Reading a minibinder's interface with glycine cleavage system protein H

The starting design is a helical minibinder of 64 residues that rests its first and third helices against glycine cleavage system protein H from a Gammaproteobacteria bacterium.

Target sequence: MPDRHSWLPSDRVYDSESYLWVKSEPDTEYLQVGIGSPAVESLGELAYLTLAEPGSQVVRGQSVGSMEAAKMTGDIVSPVSGTIVNRNESALENPRMVSTDPYGAGWLLAIEPLSWTTESSQLHDSDSLFELLPVDLRGQHNDA

Starting binder: SKEARRKALLFSPFAKKQFGKDKESQEFFKEADEKFENGMSPEEYEEELSKFTKRKARELRARQ

This is the structural model for those sequences.
């Protein structure tokens, strides 16, 4: 399988500015949110992580947490509006797992969305996001 | 190298999004971009940006 699909899995959608991913949970209307590999590469290994508590109501564009990493520190800005229904307590205890398994065990938040029909149109599938990258980036993630 | 250029081109927009709203940061990014266009290596470019963003983050946190 191409390395592009490991770098940007096709089973979820992405915010083009932050590279946060959003994936529908099976059998629920909840959305899982995490950090995509392009953001992990830019940040370096995470040392500290904070996340808003379950029950918090959030708006797309609102800070819902923060990260301290080897190359940069930044806010986690929610790509969707809704209510946080769960957060990854294991990632809060061991932020490094977000860096090592960002699409699996390193997820961040589960959100019950308020405006998903509208907000999903602002997110990109894997192929669309890949096409927004500078041309220099596109060829290198097809290598093994 | 191509890998160093890839990393720099991935890092730069990410850093600008996180820190690009105040005038000091905008001036820094403009100057750094000009250096990169005028021959600064991708490694040096990424390193300059990383140092700036870490310092900026520390300054903002200290004001809280």
């Amino acid at each position: 399988m191409p390395d592009r699909h490991s770098w940007l899995p096709s089973d979820r959608v992405y915010d083009s500015e932050s590279y946060l991913w959003v994936k529908s949970e099976p059998d629920t209307e909840y959305l899982q949110v995490g950090i995509g590999s392009p953001a992990v590469e830019s940040l370096g290994e995470l040392a500290y992580l904070t996340l808003a508590e379950p029950g918090s109501q959030v708006v797309r564009g609102q800070s819902v947490g923060s990260m301290e990493a080897a190359k940069m520190t930044g806010d986690i800005v929610s790509p969707v509006s809704g209510t946080i229904v769960n957060r990854n307590e294991s990632a809060l205890e061991n932020p490094r797992m977000v860096s090592t398994d960002p699409y699996g065990a390193g997820w961040l938040l589960a959100i019950e969305p308020l405006s998903w029909t509208t907000e999903s149109s602002q997110l990109h599938d894997s192929d669309s996001l890949f096409e927004l990258l500078p041309v220099d980036l596109r060829g290198q993630h097809n290598d093994a | 190298s191509k890998e160093a250029r890839r990393k720099a081109l991935l890092f730069s927009p990410f850093a600008k999004k996180q820190f690009g709203k105040d005038k000091e940061s905008q001036e820094f990014f403009k100057e750094a971009d000009e250096k990169f266009e005028n021959g600064m290596s991708p490694e040096e470019y990424e390193e300059e940006l990383s140092k700036f963003t870490k310092r900026k983050a520390r300054e903002l946190r200290a004001r809280q």

Nothing here is measured: the structures are predictions, and every judgment about binding is inferred from them.

Helix 1 supplies most of the nonpolar contact. Binder L10 lies among target Y19, P38, E41 and L137, while binder F11, F14 and F19 gather around target M72. Helix 3 is more polar: its E46 and R61 form salt bridges with target K71 and E68, and its S50 and K54 hydrogen-bond to the target backbone at K71 and A70. Each candidate is made by mutating the incumbent, the best binder so far, and is compared with it.

The first candidate, K17N, ranks about level with the incumbent. On helix 1, the lysine forms a salt bridge with target E17; asparagine stays in contact but gives up the charge pairing. That bridge seems to contribute little, and the starting design stays.

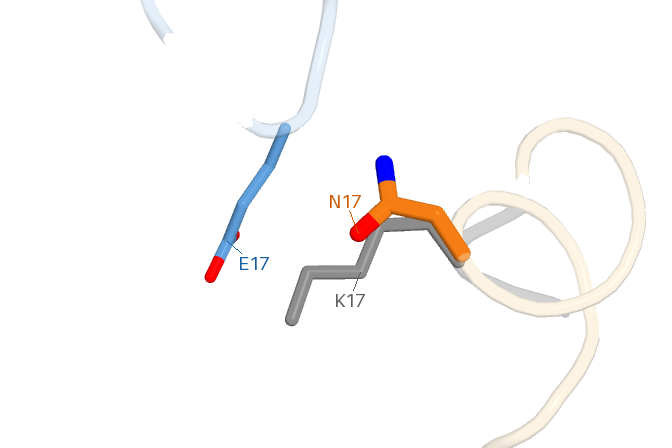
K17N is shown with the old side chain in gray, the new one in orange and target E17 in blue. Here and below, any dashes link polar atoms that lie close in one sampled model; only those that persist from model to model count as bonds in the text.

F11L with K54V ranks worse. In the incumbent, F11 leans against target S42 and M72, and K54 reaches the backbone of target A70. Leucine removes an aromatic ring and valine a long hydrogen-bonding side chain. Either loss could matter, but the candidate cannot be placed reliably, so its contacts are unknown.

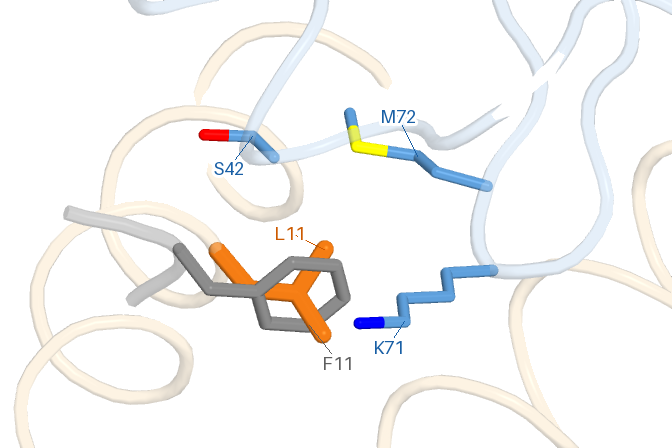
F11L is shown beside target S42, K71 and M72.

K54W alone leaves the ranking essentially unchanged and is not adopted. The prediction does not settle how this candidate sits, so we cannot tell whether tryptophan makes up for the lysine's contacts with target A70 and K71. The tie only hints that lysine is dispensable here.

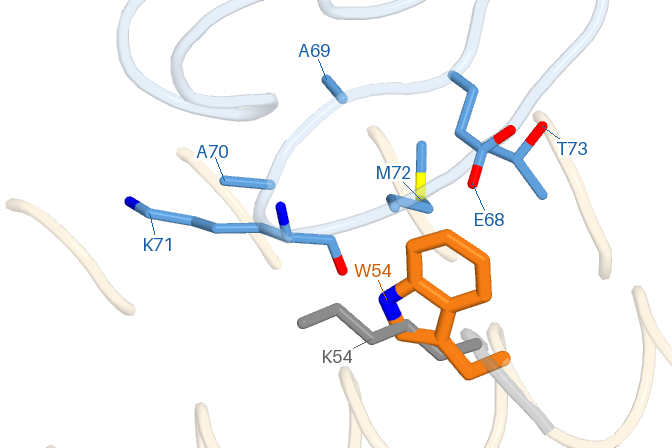
K54W appears alongside the target stretch from E68 to T73.

Together, E3K and S50M are expected to hurt. Binder E3, early in helix 1, only grazes target Q140, whereas binder S50 hydrogen-bonds to the backbone of target K71. Methionine lacks the hydroxyl for that bond, a plausible cost, but there is no dependable pose, and the charge reversal at position 3 may also contribute.

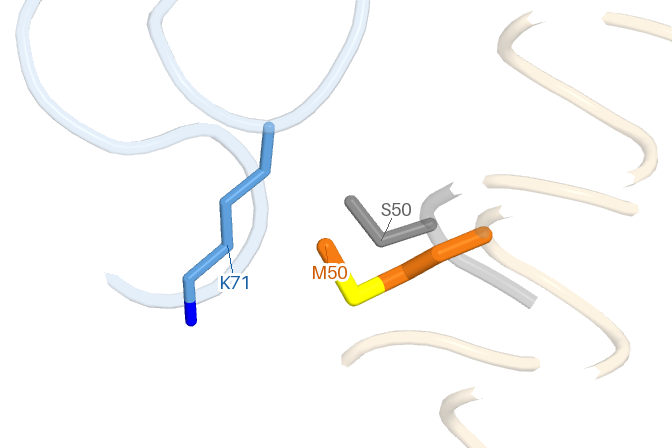
S50M is shown next to target K71.

The candidate carrying L10F and T53L scores below the incumbent. Binder L10 is already surrounded by target Y19, P38, E41 and L137, while T53 on helix 3 lightly brushes target K71 and M72. Both replacements add bulk, so crowding is possible, although the new placement is too uncertain to show it.

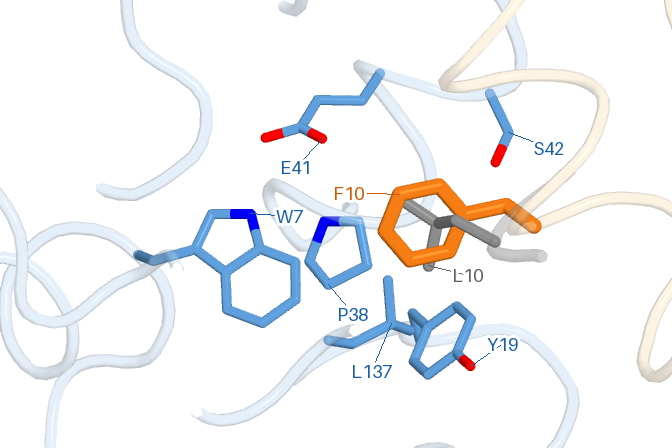
L10F, laid onto the earlier design's pose, is shown among target W7, Y19, P38, E41, S42 and L137.

With A57G and R63K, the modelled interface improves. On helix 3, alanine rests against target T73, which glycine hardly reaches, and binder K54 gains contact with target M72. Neither residue at position 63 engages the target steadily. Removing a methyl group may let the helix settle more comfortably, despite glycine's usual cost to helix stability, but the mutations are not tested apart. Both are carried forward.

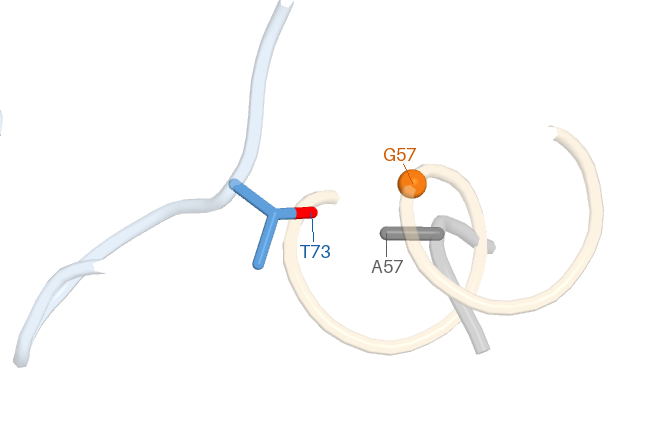
A57G is shown opposite target T73.

A15K ranks far worse. The alanine, on helix 1, sits just at the edge of target M72. A long, charged lysine is probably hard to accommodate beside the phenylalanines around that methionine, though the prediction offers no trustworthy arrangement in which to check this.

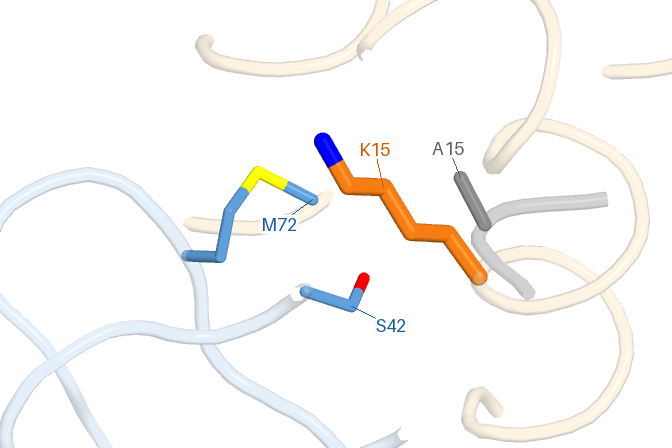
A15K appears with target S42 and M72.

P13H combined with R58K scores far above the incumbent. Proline has no stable target contact, whereas histidine hydrogen-bonds to target Y19 and lies against both Y19 and L137. On helix 3, position 58 trades a salt bridge with target E68 for contact with target T73. Binder R6 also gains a hydrogen bond to the backbone of target L137 while leaving Q140, binder L9 leaves target D136, and binder E3 approaches the like-charged target E41.

The histidine is a tempting explanation, since it adds contacts and replaces a residue that tends to disrupt helices. The evidence nevertheless belongs to the pair, and both mutations enter the incumbent.

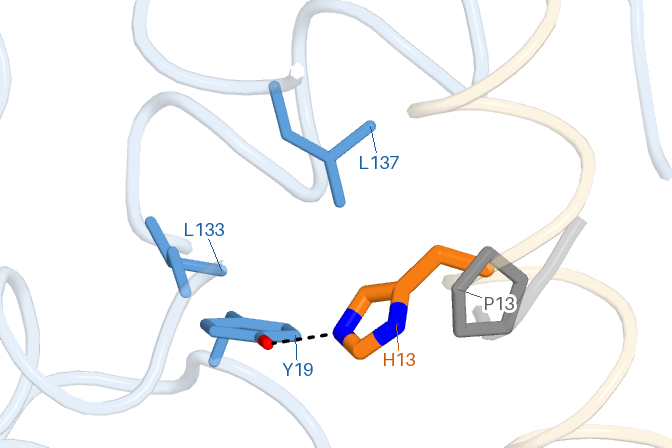
P13H is shown with target Y19, L133 and L137.

R6F is expected to help. The arginine, on helix 1, forms a salt bridge with target E41 and a hydrogen bond to the backbone of target L137. Phenylalanine gives up both and nestles against target M1, W7, L137 and Q140. Nearby, binder L9 regains target D136, binder L10 reaches target W7, and binder H13 reaches target P134, while binder E3 no longer sits close to target E41. This patch appears to reward nonpolar coverage more than charge pairing, and F6 is kept.

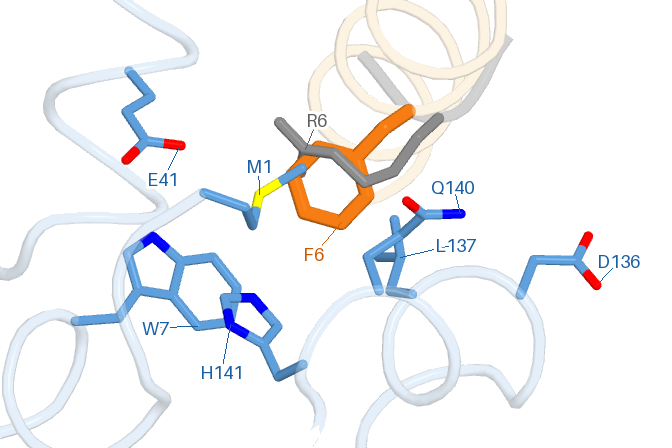
R6F is shown among target residues including M1, W7, E41, L137 and Q140.

With R5S and Q64L, the modelled interface deteriorates. Near opposite ends of the binder, R5 skims target D136 and Q64 skims target S63 and D75. Neither replacement holds a steady contact, and binder Q18 loses its hydrogen bond to the backbone of target E17. These peripheral polar residues may be useful, but such faint contacts explain the result poorly.

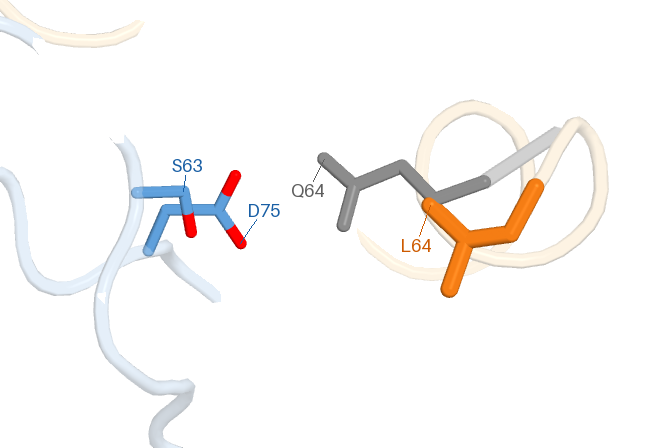
Q64L appears beside target S63 and D75.

The candidate with L9W and F11T is expected to be a much weaker binder. Position 9 shifts from target D136 to L137. At position 11, threonine hydrogen-bonds to target K71 but gives up the ring's broad contact with target S42, K71 and M72. The backbone of binder L10 gains a hydrogen bond to target S42, while binder Q18 loses its bond to target E17 and binder K58 leaves target T73. The new hydrogen bonds apparently do not compensate, though the blame cannot be divided between the mutations.

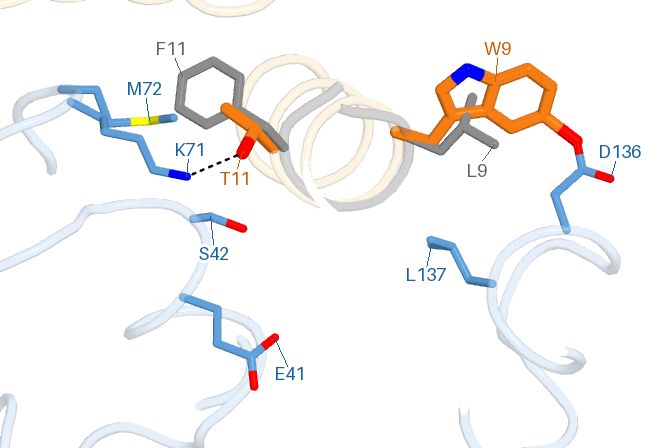
F11T and L9W are shown with target E41, S42, K71, M72, D136 and L137.

F11E on its own scores below the incumbent. Glutamate still contacts target K71 and M72 and adds a salt bridge to K71, but it no longer covers target S42. The changes at binder L10, Q18 and K58 recur, and binder T53 loses a hydrogen bond to the backbone of target K71. A nearby lysine does not guarantee that an acid will help: this site seems to prefer a ring spread over the methionine and the lysine's hydrocarbon stem.

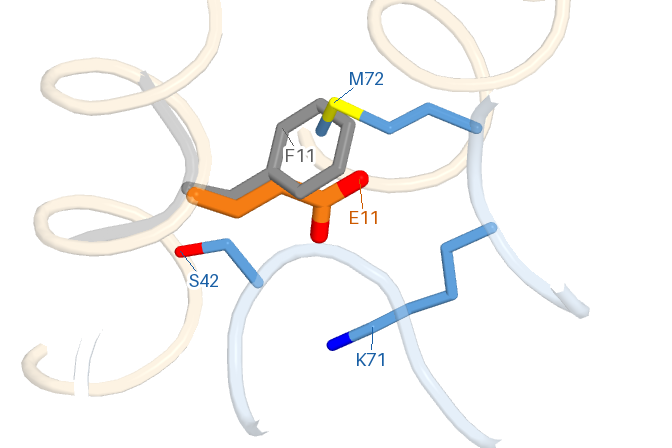
F11E is shown against target S42, K71 and M72.

S50W paired with G57L ranks far worse. In the incumbent, S50 touches target K71 and bonds to its backbone, and G57 sits just off target T73. Two large side chains could hold helix 3 away from this stretch of the target. That remains a guess, because no reliable bound arrangement emerges.

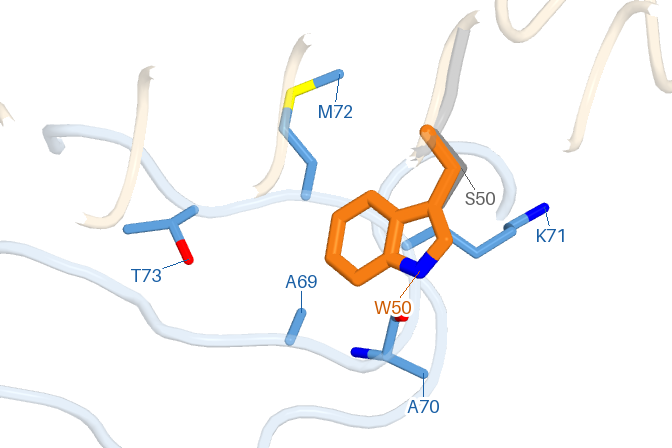
S50W, laid onto the earlier design's pose, is shown along target A69 to T73.

L9H is expected to hurt badly. Leucine rests against target D136, whereas histidine makes only glancing contact with D136 and L137. The effects spread: binder F6 loses target W7, and binder Q18 and T53 lose their hydrogen bonds to the target backbone at E17 and K71. Q18 bonds to the backbone of target D75 instead, and binder R61 meets target S66. Leucine may matter more for seating helix 1 than its own modest contact suggests.

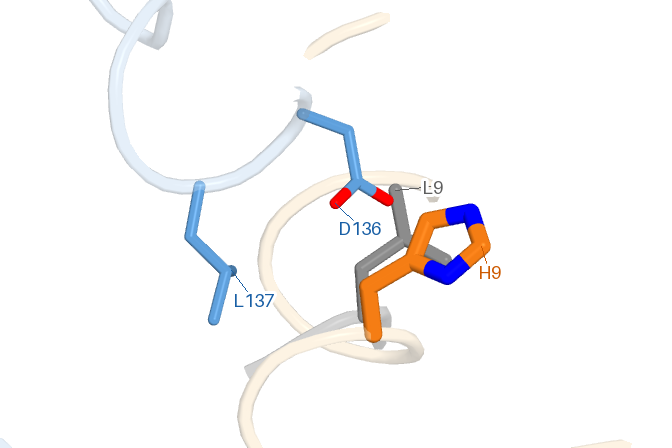
L9H appears next to target D136 and L137.

G57I alone scores far below the incumbent. Isoleucine presses against target M72 and T73, where glycine scarcely meets T73. Across the interface, however, binder F11 loses target S42, binder F14 exchanges target L43 for P38, and binder Q18 loses its bond to target E17. The branched side chain seems to act as a wedge, gaining local contact on helix 3 at the expense of helix 1.

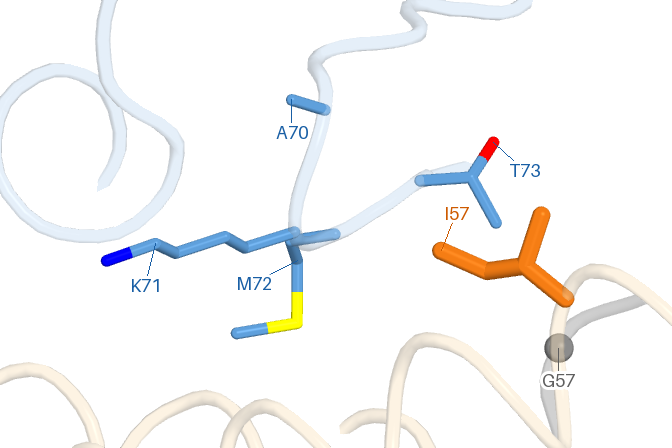
G57I is shown with target A70, K71, M72 and T73, the old binder laid onto the new pose.

F14Y ranks better and is carried forward. Tyrosine occupies the same central site as phenylalanine, against target Y19, A39, S42, L43 and M72. Its hydroxyl may suit the partly polar surroundings, but no new hydrogen bond appears, so the contacts do not explain the gain.

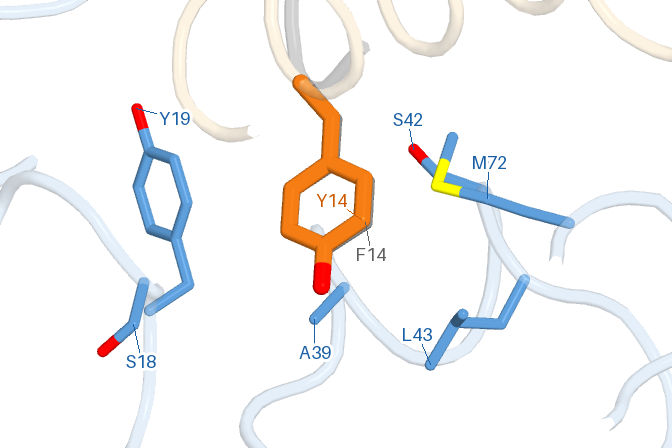
F14Y is shown among target S18, Y19, A39, S42, L43 and M72.

F11Y scores about the same as the incumbent. The ring keeps its contacts with target S42, K71 and M72, and the tyrosine adds a hydrogen bond to the backbone of K71. Set beside the leucine, threonine and glutamate candidates, this suggests that the aromatic ring is what counts. F11 stays.

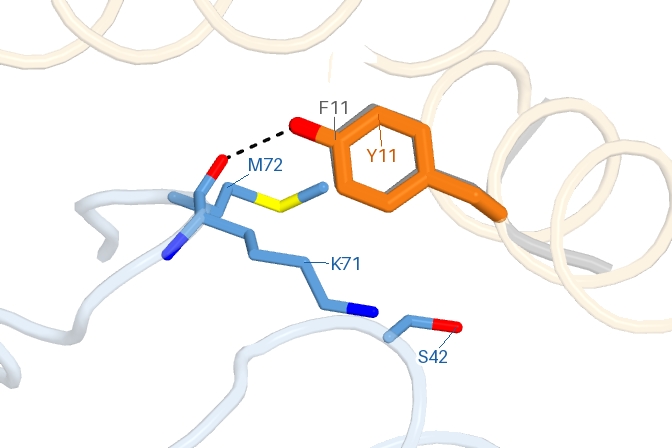
F11Y appears beside target S42, K71 and M72.

With F6L and G57N, the modelled interface deteriorates sharply. Leucine contacts target D136 and Q140 in place of W7 and L137. Asparagine meets target T73 and hydrogen-bonds to it, yet other helix 3 contacts lapse: S50 no longer rests against target K71, K58 leaves target T73, and R61 loses its salt bridge with target E68. Binder K7 also comes near the like-charged target K71. Both the lost ring and the added bulk at position 57 are plausible causes.

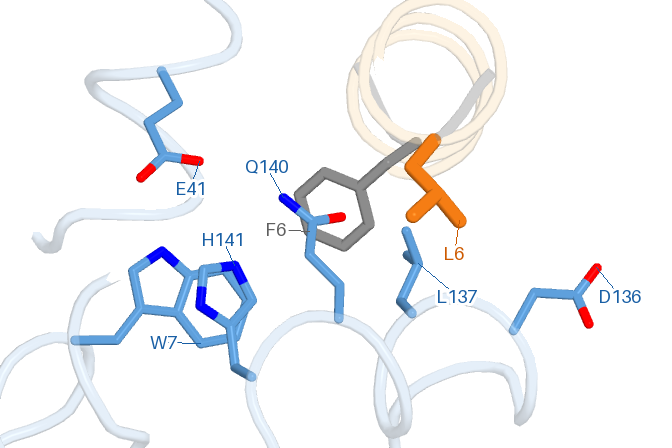
F6L is shown with target W7, E41, D136, L137, Q140 and H141.

The best design overall is the incumbent established by F14Y, which carries R6F, P13H, F14Y, A57G, R58K and R63K. It ranks far better than the starting design, and its interface is predicted with confidence.

Final binder: SKEARFKALLFSHYAKKQFGKDKESQEFFKEADEKFENGMSPEEYEEELSKFTKRKGKELRAKQ

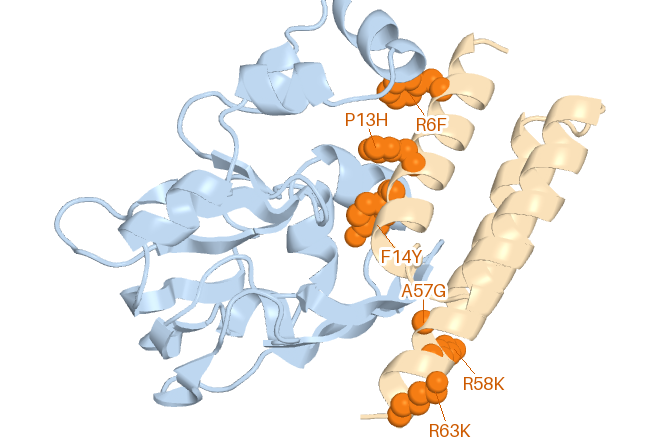
The final complex is shown with the target in pale blue, the binder in pale orange and the side chains that differ from the start as orange spheres.

Against this target, the predictions favor a first helix rich in rings. They prefer phenylalanine at binder position 6 against target W7 and L137, phenylalanine or tyrosine at 11 over target S42, K71 and M72, and tyrosine at 14 between target Y19 and M72. Histidine at 13, bonded to target Y19, also looks valuable, although it is only tested together with R58K. Leucine is worth keeping at 9 and, on less direct evidence, at 10, and alanine is much preferred to lysine at 15.

On helix 3, the predictions favor small residues facing the target stretch from K71 to T73: glycine at 57 and, judging from paired mutations, serine at 50. Around them, binder E46 and R61 retain salt bridges with target K71 and E68, and binder K54 bonds to the backbone of target A70, though none is shown to be essential. The changes to avoid are adding bulk at 57, crowding target M72 with a charged side chain, and surrendering a well-placed aromatic ring for a single hydrogen bond or salt bridge.